# A nanobody against a fibroleukin-like protein

A protein surface that mixes greasy and charged side chains poses a chemical problem: a binder must cover the first without stranding the second away from water. Here the surface belongs to a fibroleukin-like protein from Scomber. Structures and outcomes alike are computed, so every verdict comes from a model and none from an experiment.

Target: MEQHGGGWTVLQNRQDGSVSFNRTWAQYRAGFGELDGEFWLGNDMINLLTRDREMMLFVELVDFEGGMGYAQYDHFRVSSERLRYKLSVRGYSGTAGDSFTYSRSYDHNNRWFTTPDRDHDRYPSGNCGAYYSSGWWFDACMAANLNGRYYTGRYKGIRDGIFWGTWHNISTEYYPTNDRQSFKSVRMMIRPKGFTP

Starting nanobody: DVQLQESGGGSVQAGGSLTLSCTASGLRVRYTIMGWYRQAPGKERELIATITSLGYANYKDSVQGRFIITRDNTGDNTKSTVTLQMNRLKPEDTAVYYCNTFDALYQISTWGQGTRVTVSS

Computed backbone of the complex, before any changes:
Amino acid sequence: MEQHGGGWTVLQNRQDGSVSFNRTWAQYRAGFGELDGEFWLGNDMINLLTRDREMMLFVELVDFEGGMGYAQYDHFRVSSERLRYKLSVRGYSGTAGDSFTYSRSYDHNNRWFTTPDRDHDRYPSGNCGAYYSSGWWFDACMAANLNGRYYTGRYKGIRDGIFWGTWHNISTEYYPTNDRQSFKSVRMMIRPKGFTP
Amino acid sequence: DVQLQESGGGSVQAGGSLTLSCTASGLRVRYTIMGWYRQAPGKERELIATITSLGYANYKDSVQGRFIITRDNTGDNTKSTVTLQMNRLKPEDTAVYYCNTFDALYQISTWGQGTRVTVSS
Repeated sequence: MEQHGGGWTVLQNRQDGSVSFNRTWAQYRAGFGELDGEFWLGNDMINLLTRDREMMLFVELVDFEGGMGYAQYDHFRVSSERLRYKLSVRGYSGTAGDSFTYSRSYDHNNRWFTTPDRDHDRYPSGNCGAYYSSGWWFDACMAANLNGRYYTGRYKGIRDGIFWGTWHNISTEYYPTNDRQSFKSVRMMIRPKGFTP
Repeated sequence: DVQLQESGGGSVQAGGSLTLSCTASGLRVRYTIMGWYRQAPGKERELIATITSLGYANYKDSVQGRFIITRDNTGDNTKSTVTLQMNRLKPEDTAVYYCNTFDALYQISTWGQGTRVTVSS
């Protein structure tokens, strides 16, 4: 990846909804989608890449109204499957706001990965992955979900789209609405800390 | 760079079995996802099976339960051999099968030359 000074490894790409992210634990583990299109790299590989070297994370966001922004984290690591692919993320900077560590009630840092078929979230009576049709580091449930359902423009119902709470003005109280926005494109990318081109 | 050697393939009657093999060599083989694509005449190339360096496999629905992909990493992290055991073959499995390695760090695919599989009715 040559953008933003080069040397980026793409973990996830959303652009057109051609690939479903409503996938099982096994599929999120191994990766899925099209490497030249929409994809998830795979939790095993993300673990290996972030375990062997200290990595930074760059999240690139584009909405359907021409809004463009990013979130950058100086530290990004995903643990092994035995440790439920726990997320470690810190050192936020950027224009999009910090939705990984939004509040004590909505904190994705140090959470385990959850999929529709494997519940590791903090929601006591349900599966956030099943409810939001995606795999993610759910709390109870989220301030961010970049693996949400791809919508072309606005959508109605529950907040199951591609979501970044500091961009989408999340409230601390759940309230269904008829008019939600998602993202036109999303990329999650990593690079070794201290990389020079 | 990752280099590939493919072997296997050929012709078989419907209901038969064939084995494909692909060996990847190179310094970054531990960071690869390996798999098989196939391309039937007049159709687009399609992914049929993948396997991670830790041995976790995924399959396209049309081959699930019939095809088995395995990966053997030989002792020095510089070689991996992936084997696709194709059972209960059908005429619609006729295609050229391509081994693929995806280097996750540099995000570069390396493709094999292709191996013809023909399944006659």

Numbering runs sequentially along each chain. Substitutions are always in the binder, and each trial is made from, and compared with, the best design so far. The starting design has no reliable predicted pose.

## The CDR2 and CDR3 loops

Does Leu105Ser, in CDR3, improve complementarity with the target? No, predicted binding worsens. A small polar side chain replaces a greasy one, but neither design docks convincingly, so contacts cannot explain why.

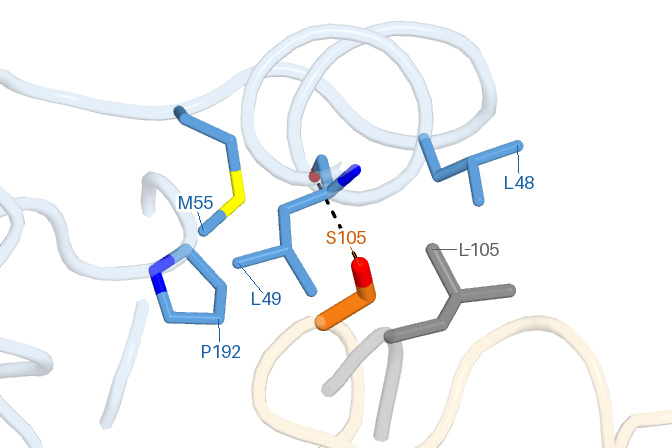
Leu105Ser near target Leu48 and Leu49, with the old binder overlaid on the new pose, the old side chain gray, the new orange and the target blue. In every panel, a dashed line is a polar contact in that particular model; the discussion ignores those that don't recur across predictions.

Does Tyr56Ile, in CDR2, damage the interface? Yes, predicted binding suffers. The ring and hydroxyl are gone, and there is still no dependable pose to interpret.

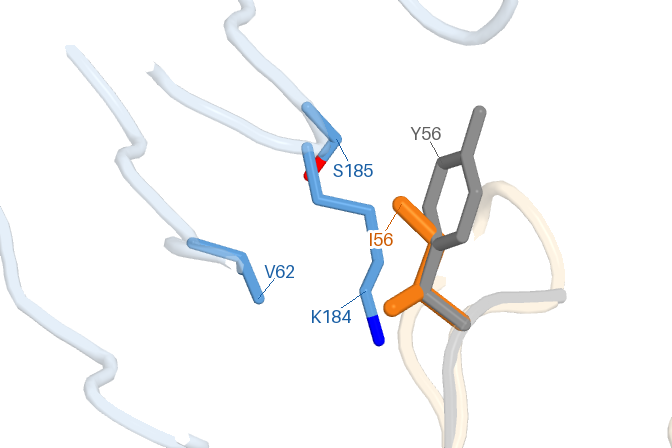
Tyr56Ile near target Val62, Lys184 and Ser185, the old binder overlaid on the new pose.

Is Leu54Trp, also in CDR2, a neutral change? No, it is predicted to be detrimental. The added aromatic bulk leaves the pose unsettled.

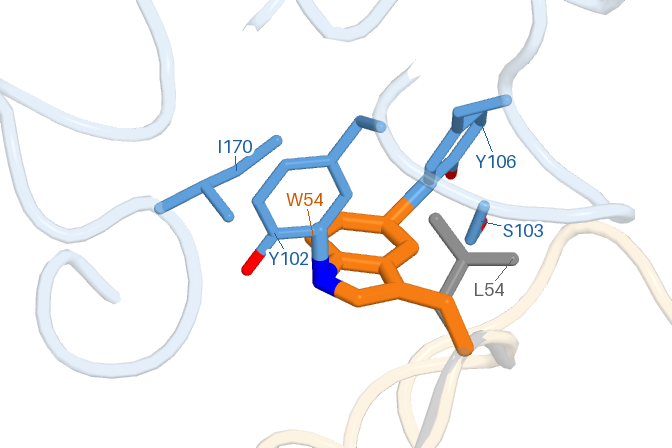
Leu54Trp near target Tyr102, Tyr106 and Ile170, the old binder overlaid on the new pose.

How does Leu54Phe/Phe102Trp change affinity? It is predicted to raise it greatly, and this becomes the best design so far. A confident pose appears: Phe54 rests against target Asp44, Met45 and Leu48, while Trp102 in CDR3 covers target Leu35 and Leu41. Both rings plausibly bury greasy surface, though this trial cannot divide the credit.

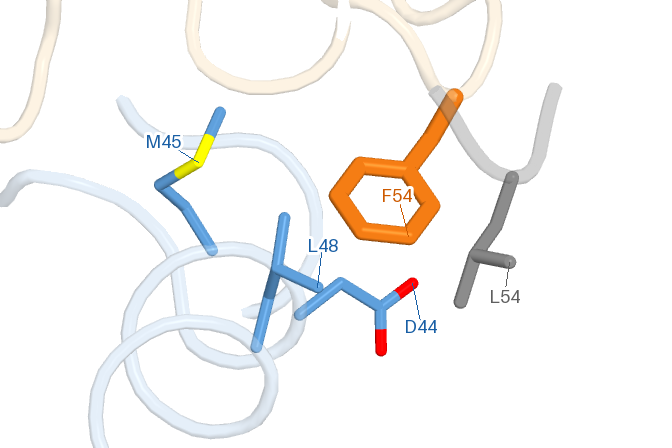
Leu54Phe with target Asp44, Met45 and Leu48.

## The helical face and its neighbouring loops

Is the Tyr31Asn/Leu105Val variant a stronger binder? No, it is predicted to be weaker. Tyr31 in CDR1 lies against target Leu48 and Leu49, which asparagine only grazes. Val105 keeps the backbone hydrogen bond to target Thr9 but loses Leu49. The pose shifts, bringing binder Arg30 onto Leu48 but costing CDR2 contacts with Met45 and Asp44. Thinner coverage of the leucines is a likely cause.

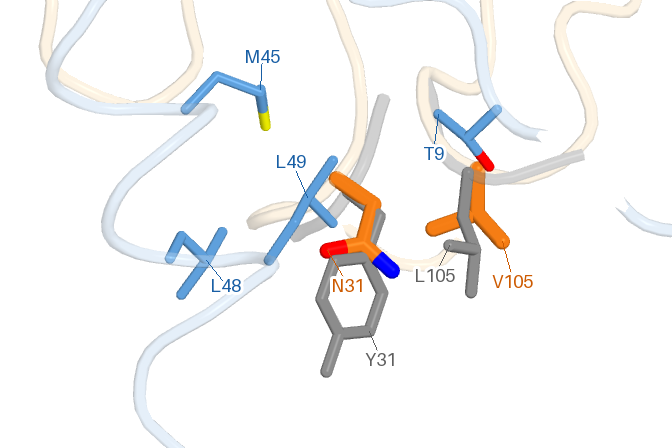
Tyr31Asn/Leu105Val with target Thr9, Met45, Leu48 and Leu49.

Does Tyr56Asp/Trp102Tyr improve the fit? No, modelled binding worsens sharply, and the pose becomes uncertain. Tyr56 packs against target Arg29, Ala30 and Asp44 and hydrogen-bonds to Asp44. Aspartate may repel that acid, while Tyr102 offers the target's leucines a smaller, more polar ring.

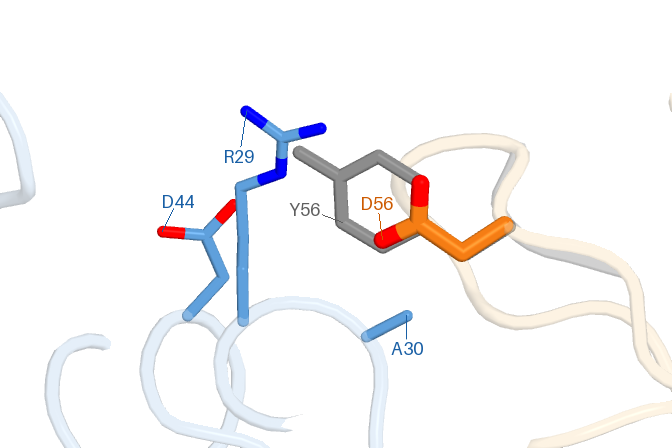
Tyr56Asp overlaid on the earlier pose, with target Arg29, Ala30 and Asp44.

Does Phe54Lys/Trp102Phe harm the interface? Yes, predicted binding suffers badly, with no reliable pose left. Lysine could in principle pair with target Asp44, but probably replaces a ring poorly against Met45 and Leu48. The ring at 102 shrinks too, so the blame is uncertain.

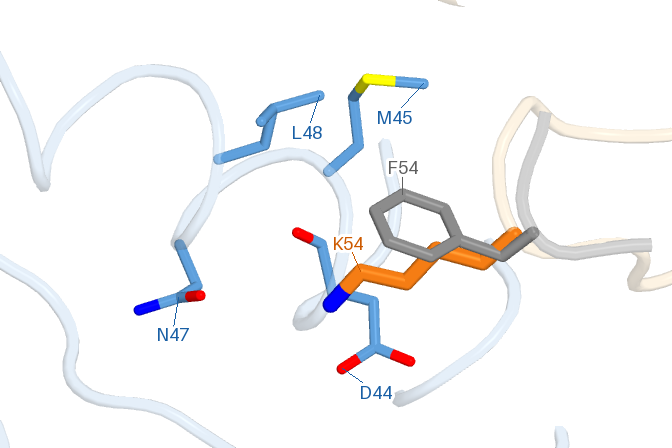
Phe54Lys overlaid on the earlier pose, with target Asp44, Met45 and Leu48.

Is Arg30Val/Ser53Arg neutral for binding? Yes, roughly neutral in the prediction, and it is not kept. Val30 removes a positive charge near target Arg51 and touches Leu48. Ser53 in CDR2 only brushes target Met45, and Arg53 finds no steady partner. The pose shifts and Phe54 loses Leu48, so gains and losses may cancel.

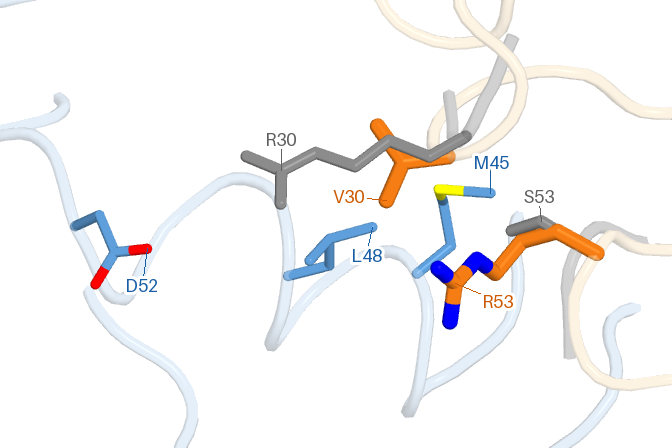
Arg30Val/Ser53Arg with target Met45, Leu48 and Asp52.

What does Tyr56Asn/Leu105Asp do to affinity? It is expected to lower it greatly, and no clear pose survives. Asparagine lacks tyrosine's reach toward target Asp44, and aspartate puts a charge where leucine meets target Leu49. Either could be costly.

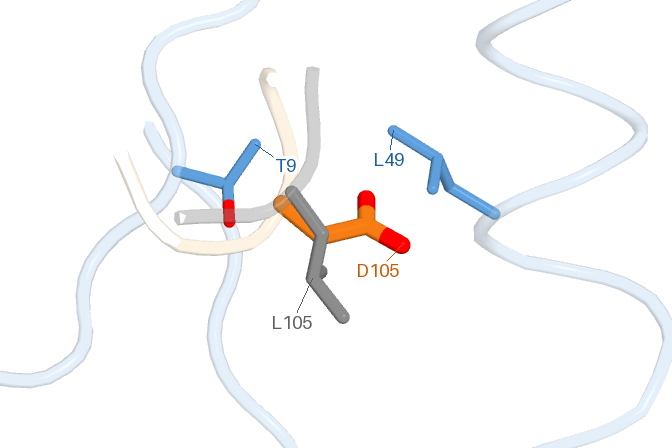
Leu105Asp overlaid on the earlier pose, with target Thr9 and Leu49.

Does the Ser53Trp variant bind more strongly? No, it is predicted to be far weaker, with no settled pose. Serine sits just at the edge of target Met45, and a rigid double ring may not fit there, whereas flexible arginine could turn aside.

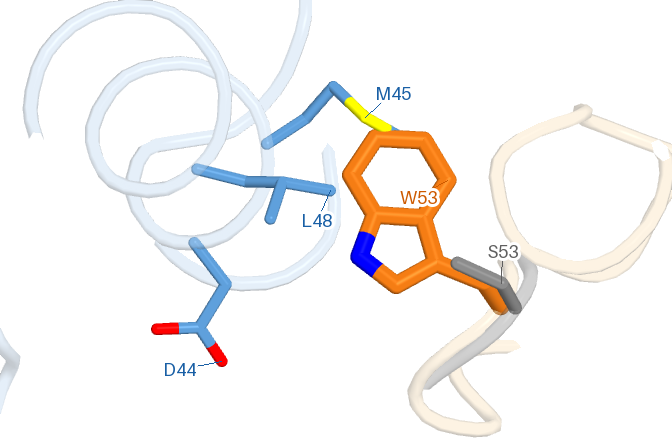
Ser53Trp overlaid on the earlier pose, with target Asp44, Met45 and Leu48.

Does Ile33Gly/Phe54Tyr improve complementarity? No, computed binding is much worse, and the docking becomes unreliable. Glycine removes the CDR1 side chain that meets target Leu35 and may loosen the loop. Tyrosine adds a hydroxyl beside target Met45 and Leu48, where it may lack a partner. The two effects cannot be separated.

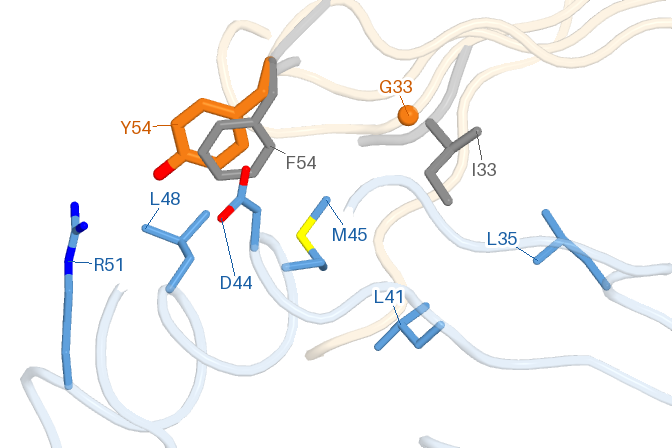
Ile33Gly/Phe54Tyr overlaid on the earlier pose, with target Leu35, Leu41, Met45 and Leu48.

## The target's strand and the interface rim

Does Tyr56Gln/Leu105Asn damage the interface? Yes, predicted binding suffers heavily, and the pose dissolves. Neither amide is charged, which suggests that losing the packing against target Arg29, Ala30, Asp44 and Leu49 is harmful even without repulsion.

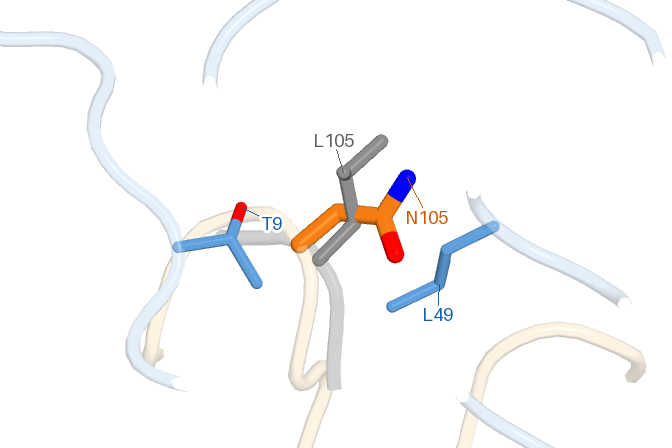
Leu105Asn overlaid on the earlier pose, with target Thr9 and Leu49.

Is Tyr56His/Gln107Phe a neutral change? No, the model finds it detrimental. The pose shifts: His56 leaves target Asp44 to hydrogen-bond with the backbone of Phe32, and binder Tyr31 bonds to target Asp52. Gln107 in CDR3 lies along target Thr9 and Val10, hydrogen-bonding to the Val10 backbone. Phenylalanine cannot make that bond and instead meets residues including target Trp8, Pro192 and Phe195. The new contacts apparently do not repay the old.

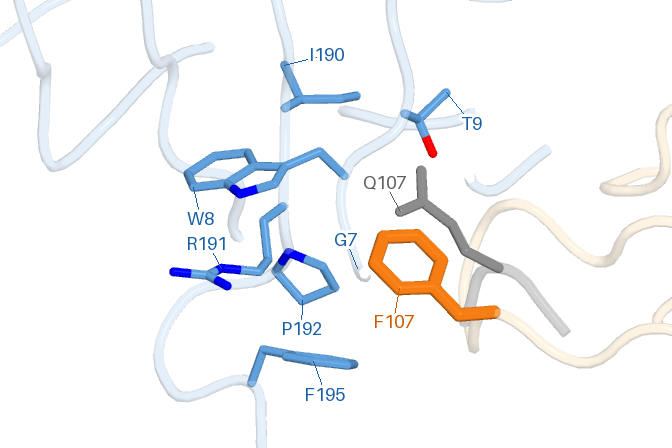
Gln107Phe near target Trp8, Arg191, Pro192 and Phe195, the old binder overlaid on the new pose.

How does Tyr106Thr affect affinity? It raises predicted affinity and is carried forward. Neither side chain steadily touches the target, so contacts do not explain the gain. An effect on the shape of CDR3 is possible.

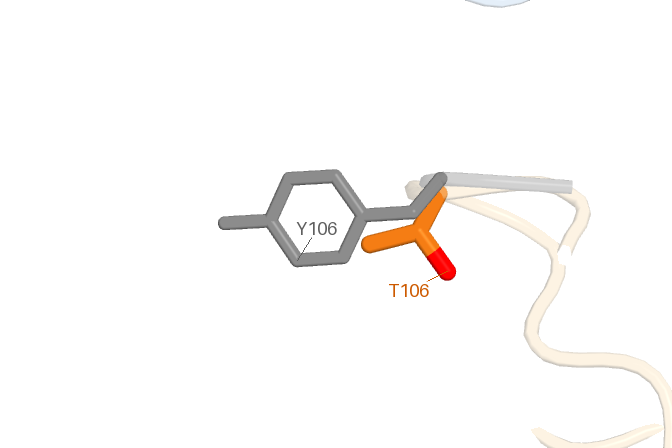
Tyr106Thr, with no target residue close enough to be drawn.

Is the Phe54Leu/Trp102Phe variant stronger than this new best design? No, it is predicted to be far weaker. With both starting residues restored, position 54 keeps target Asp44 but loses Met45 and Leu48, and position 102 keeps Leu35 but loses Leu41. Tyr56 also loses its hydrogen bond to Asp44. Greasiness alone seems insufficient without the right size and shape.

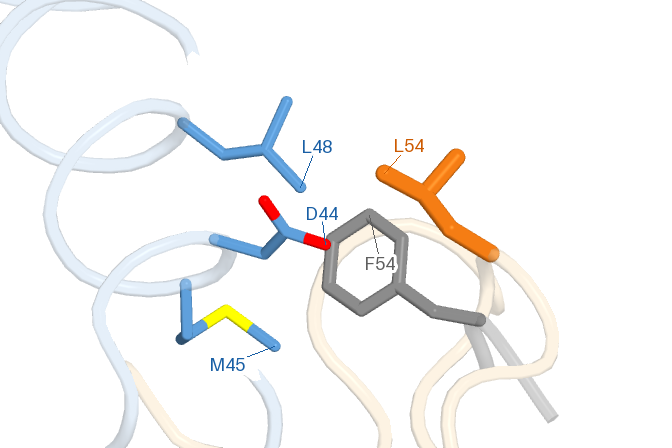
Phe54Leu with target Asp44, Met45 and Leu48.

Does Arg30Glu/Ala57Thr improve complementarity? Yes, modelled binding improves, and both substitutions are kept. In the current pose Arg30 touches target Leu48 while sitting near Arg51. Glutamate keeps that packing and removes the like-charge pairing. Position 57 in CDR2 has no steady contact before or after. Charge relief is plausible but unproven, since Thr57 comes with it and the Val30 variant showed no net gain.

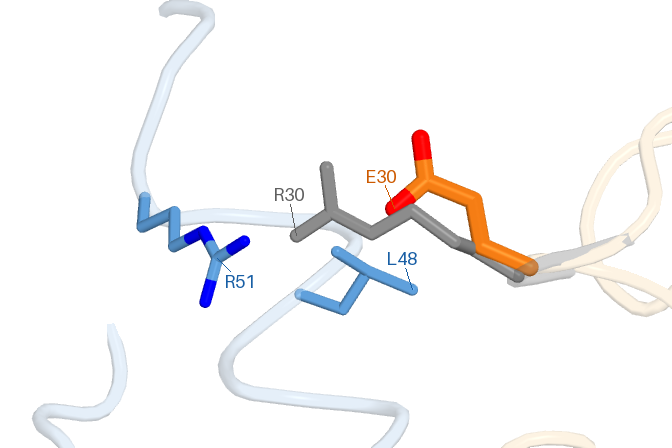
Arg30Glu with target Leu48 and Arg51.

Does Trp102Phe/Ser109His damage the interface? No, predicted binding holds about level, and the variant is not kept. Phe102 retains target Leu35 but loses Leu41. In CDR3, His109 hydrogen-bonds to target Asp36 where serine had no steady contact, perhaps offsetting that loss.

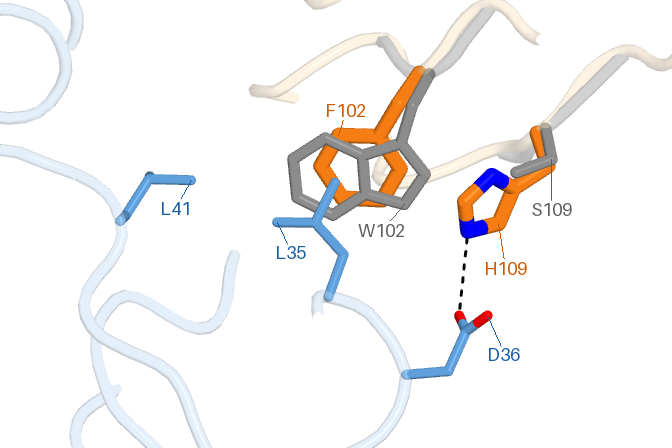
Trp102Phe/Ser109His with target Leu35, Asp36 and Leu41.

## What this target wants from a binder

The best design overall carries Arg30Glu/Leu54Phe/Ala57Thr/Phe102Trp/Tyr106Thr. It has a confident modelled interface and is predicted to bind far better than the start.

Final nanobody: DVQLQESGGGSVQAGGSLTLSCTASGLRVEYTIMGWYRQAPGKERELIATITSFGYTNYKDSVQGRFIITRDNTGDNTKSTVTLQMNRLKPEDTAVYYCNTWDALTQISTWGQGTRVTVSS

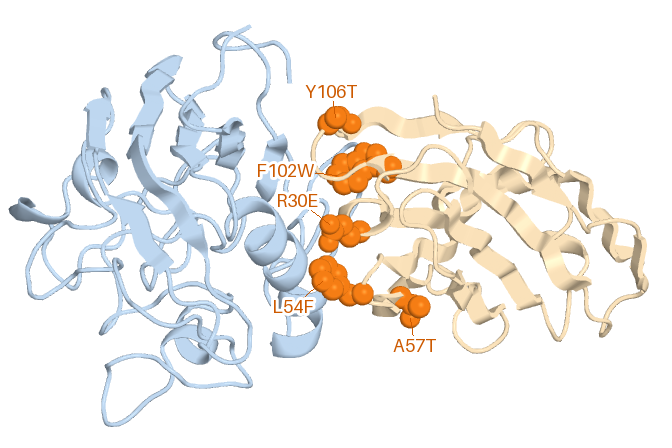
The final complex, with the target pale blue, the binder pale orange and the side chains that differ from the start as orange spheres.

The predictions favor broad nonpolar coverage. Binder Phe54 and Ala104 meet target Met45, Phe54 and Tyr31 cover Leu48, and Tyr31 and Leu105 cover Leu49. Ile33 and Trp102 share target Leu35, with Trp102 also reaching Leu41. Phenylalanine at 102 holds level only in the variant that also has His109.

Hydrogen bonds border this patch: binder Tyr56 to target Asp44, Asn58 to the Gly31 backbone, the Leu105 backbone to Thr9, and Gln107 to the Val10 backbone. The model also prefers threonine at 106, and Glu30 near target Arg51 together with Thr57.

The predictions argue against tryptophan at 53, replacing Phe54 or Tyr56, and shorter or polar side chains at 31, 33 and 105. Most of that evidence comes from paired substitutions, so it is firmer for the pattern than for any single position.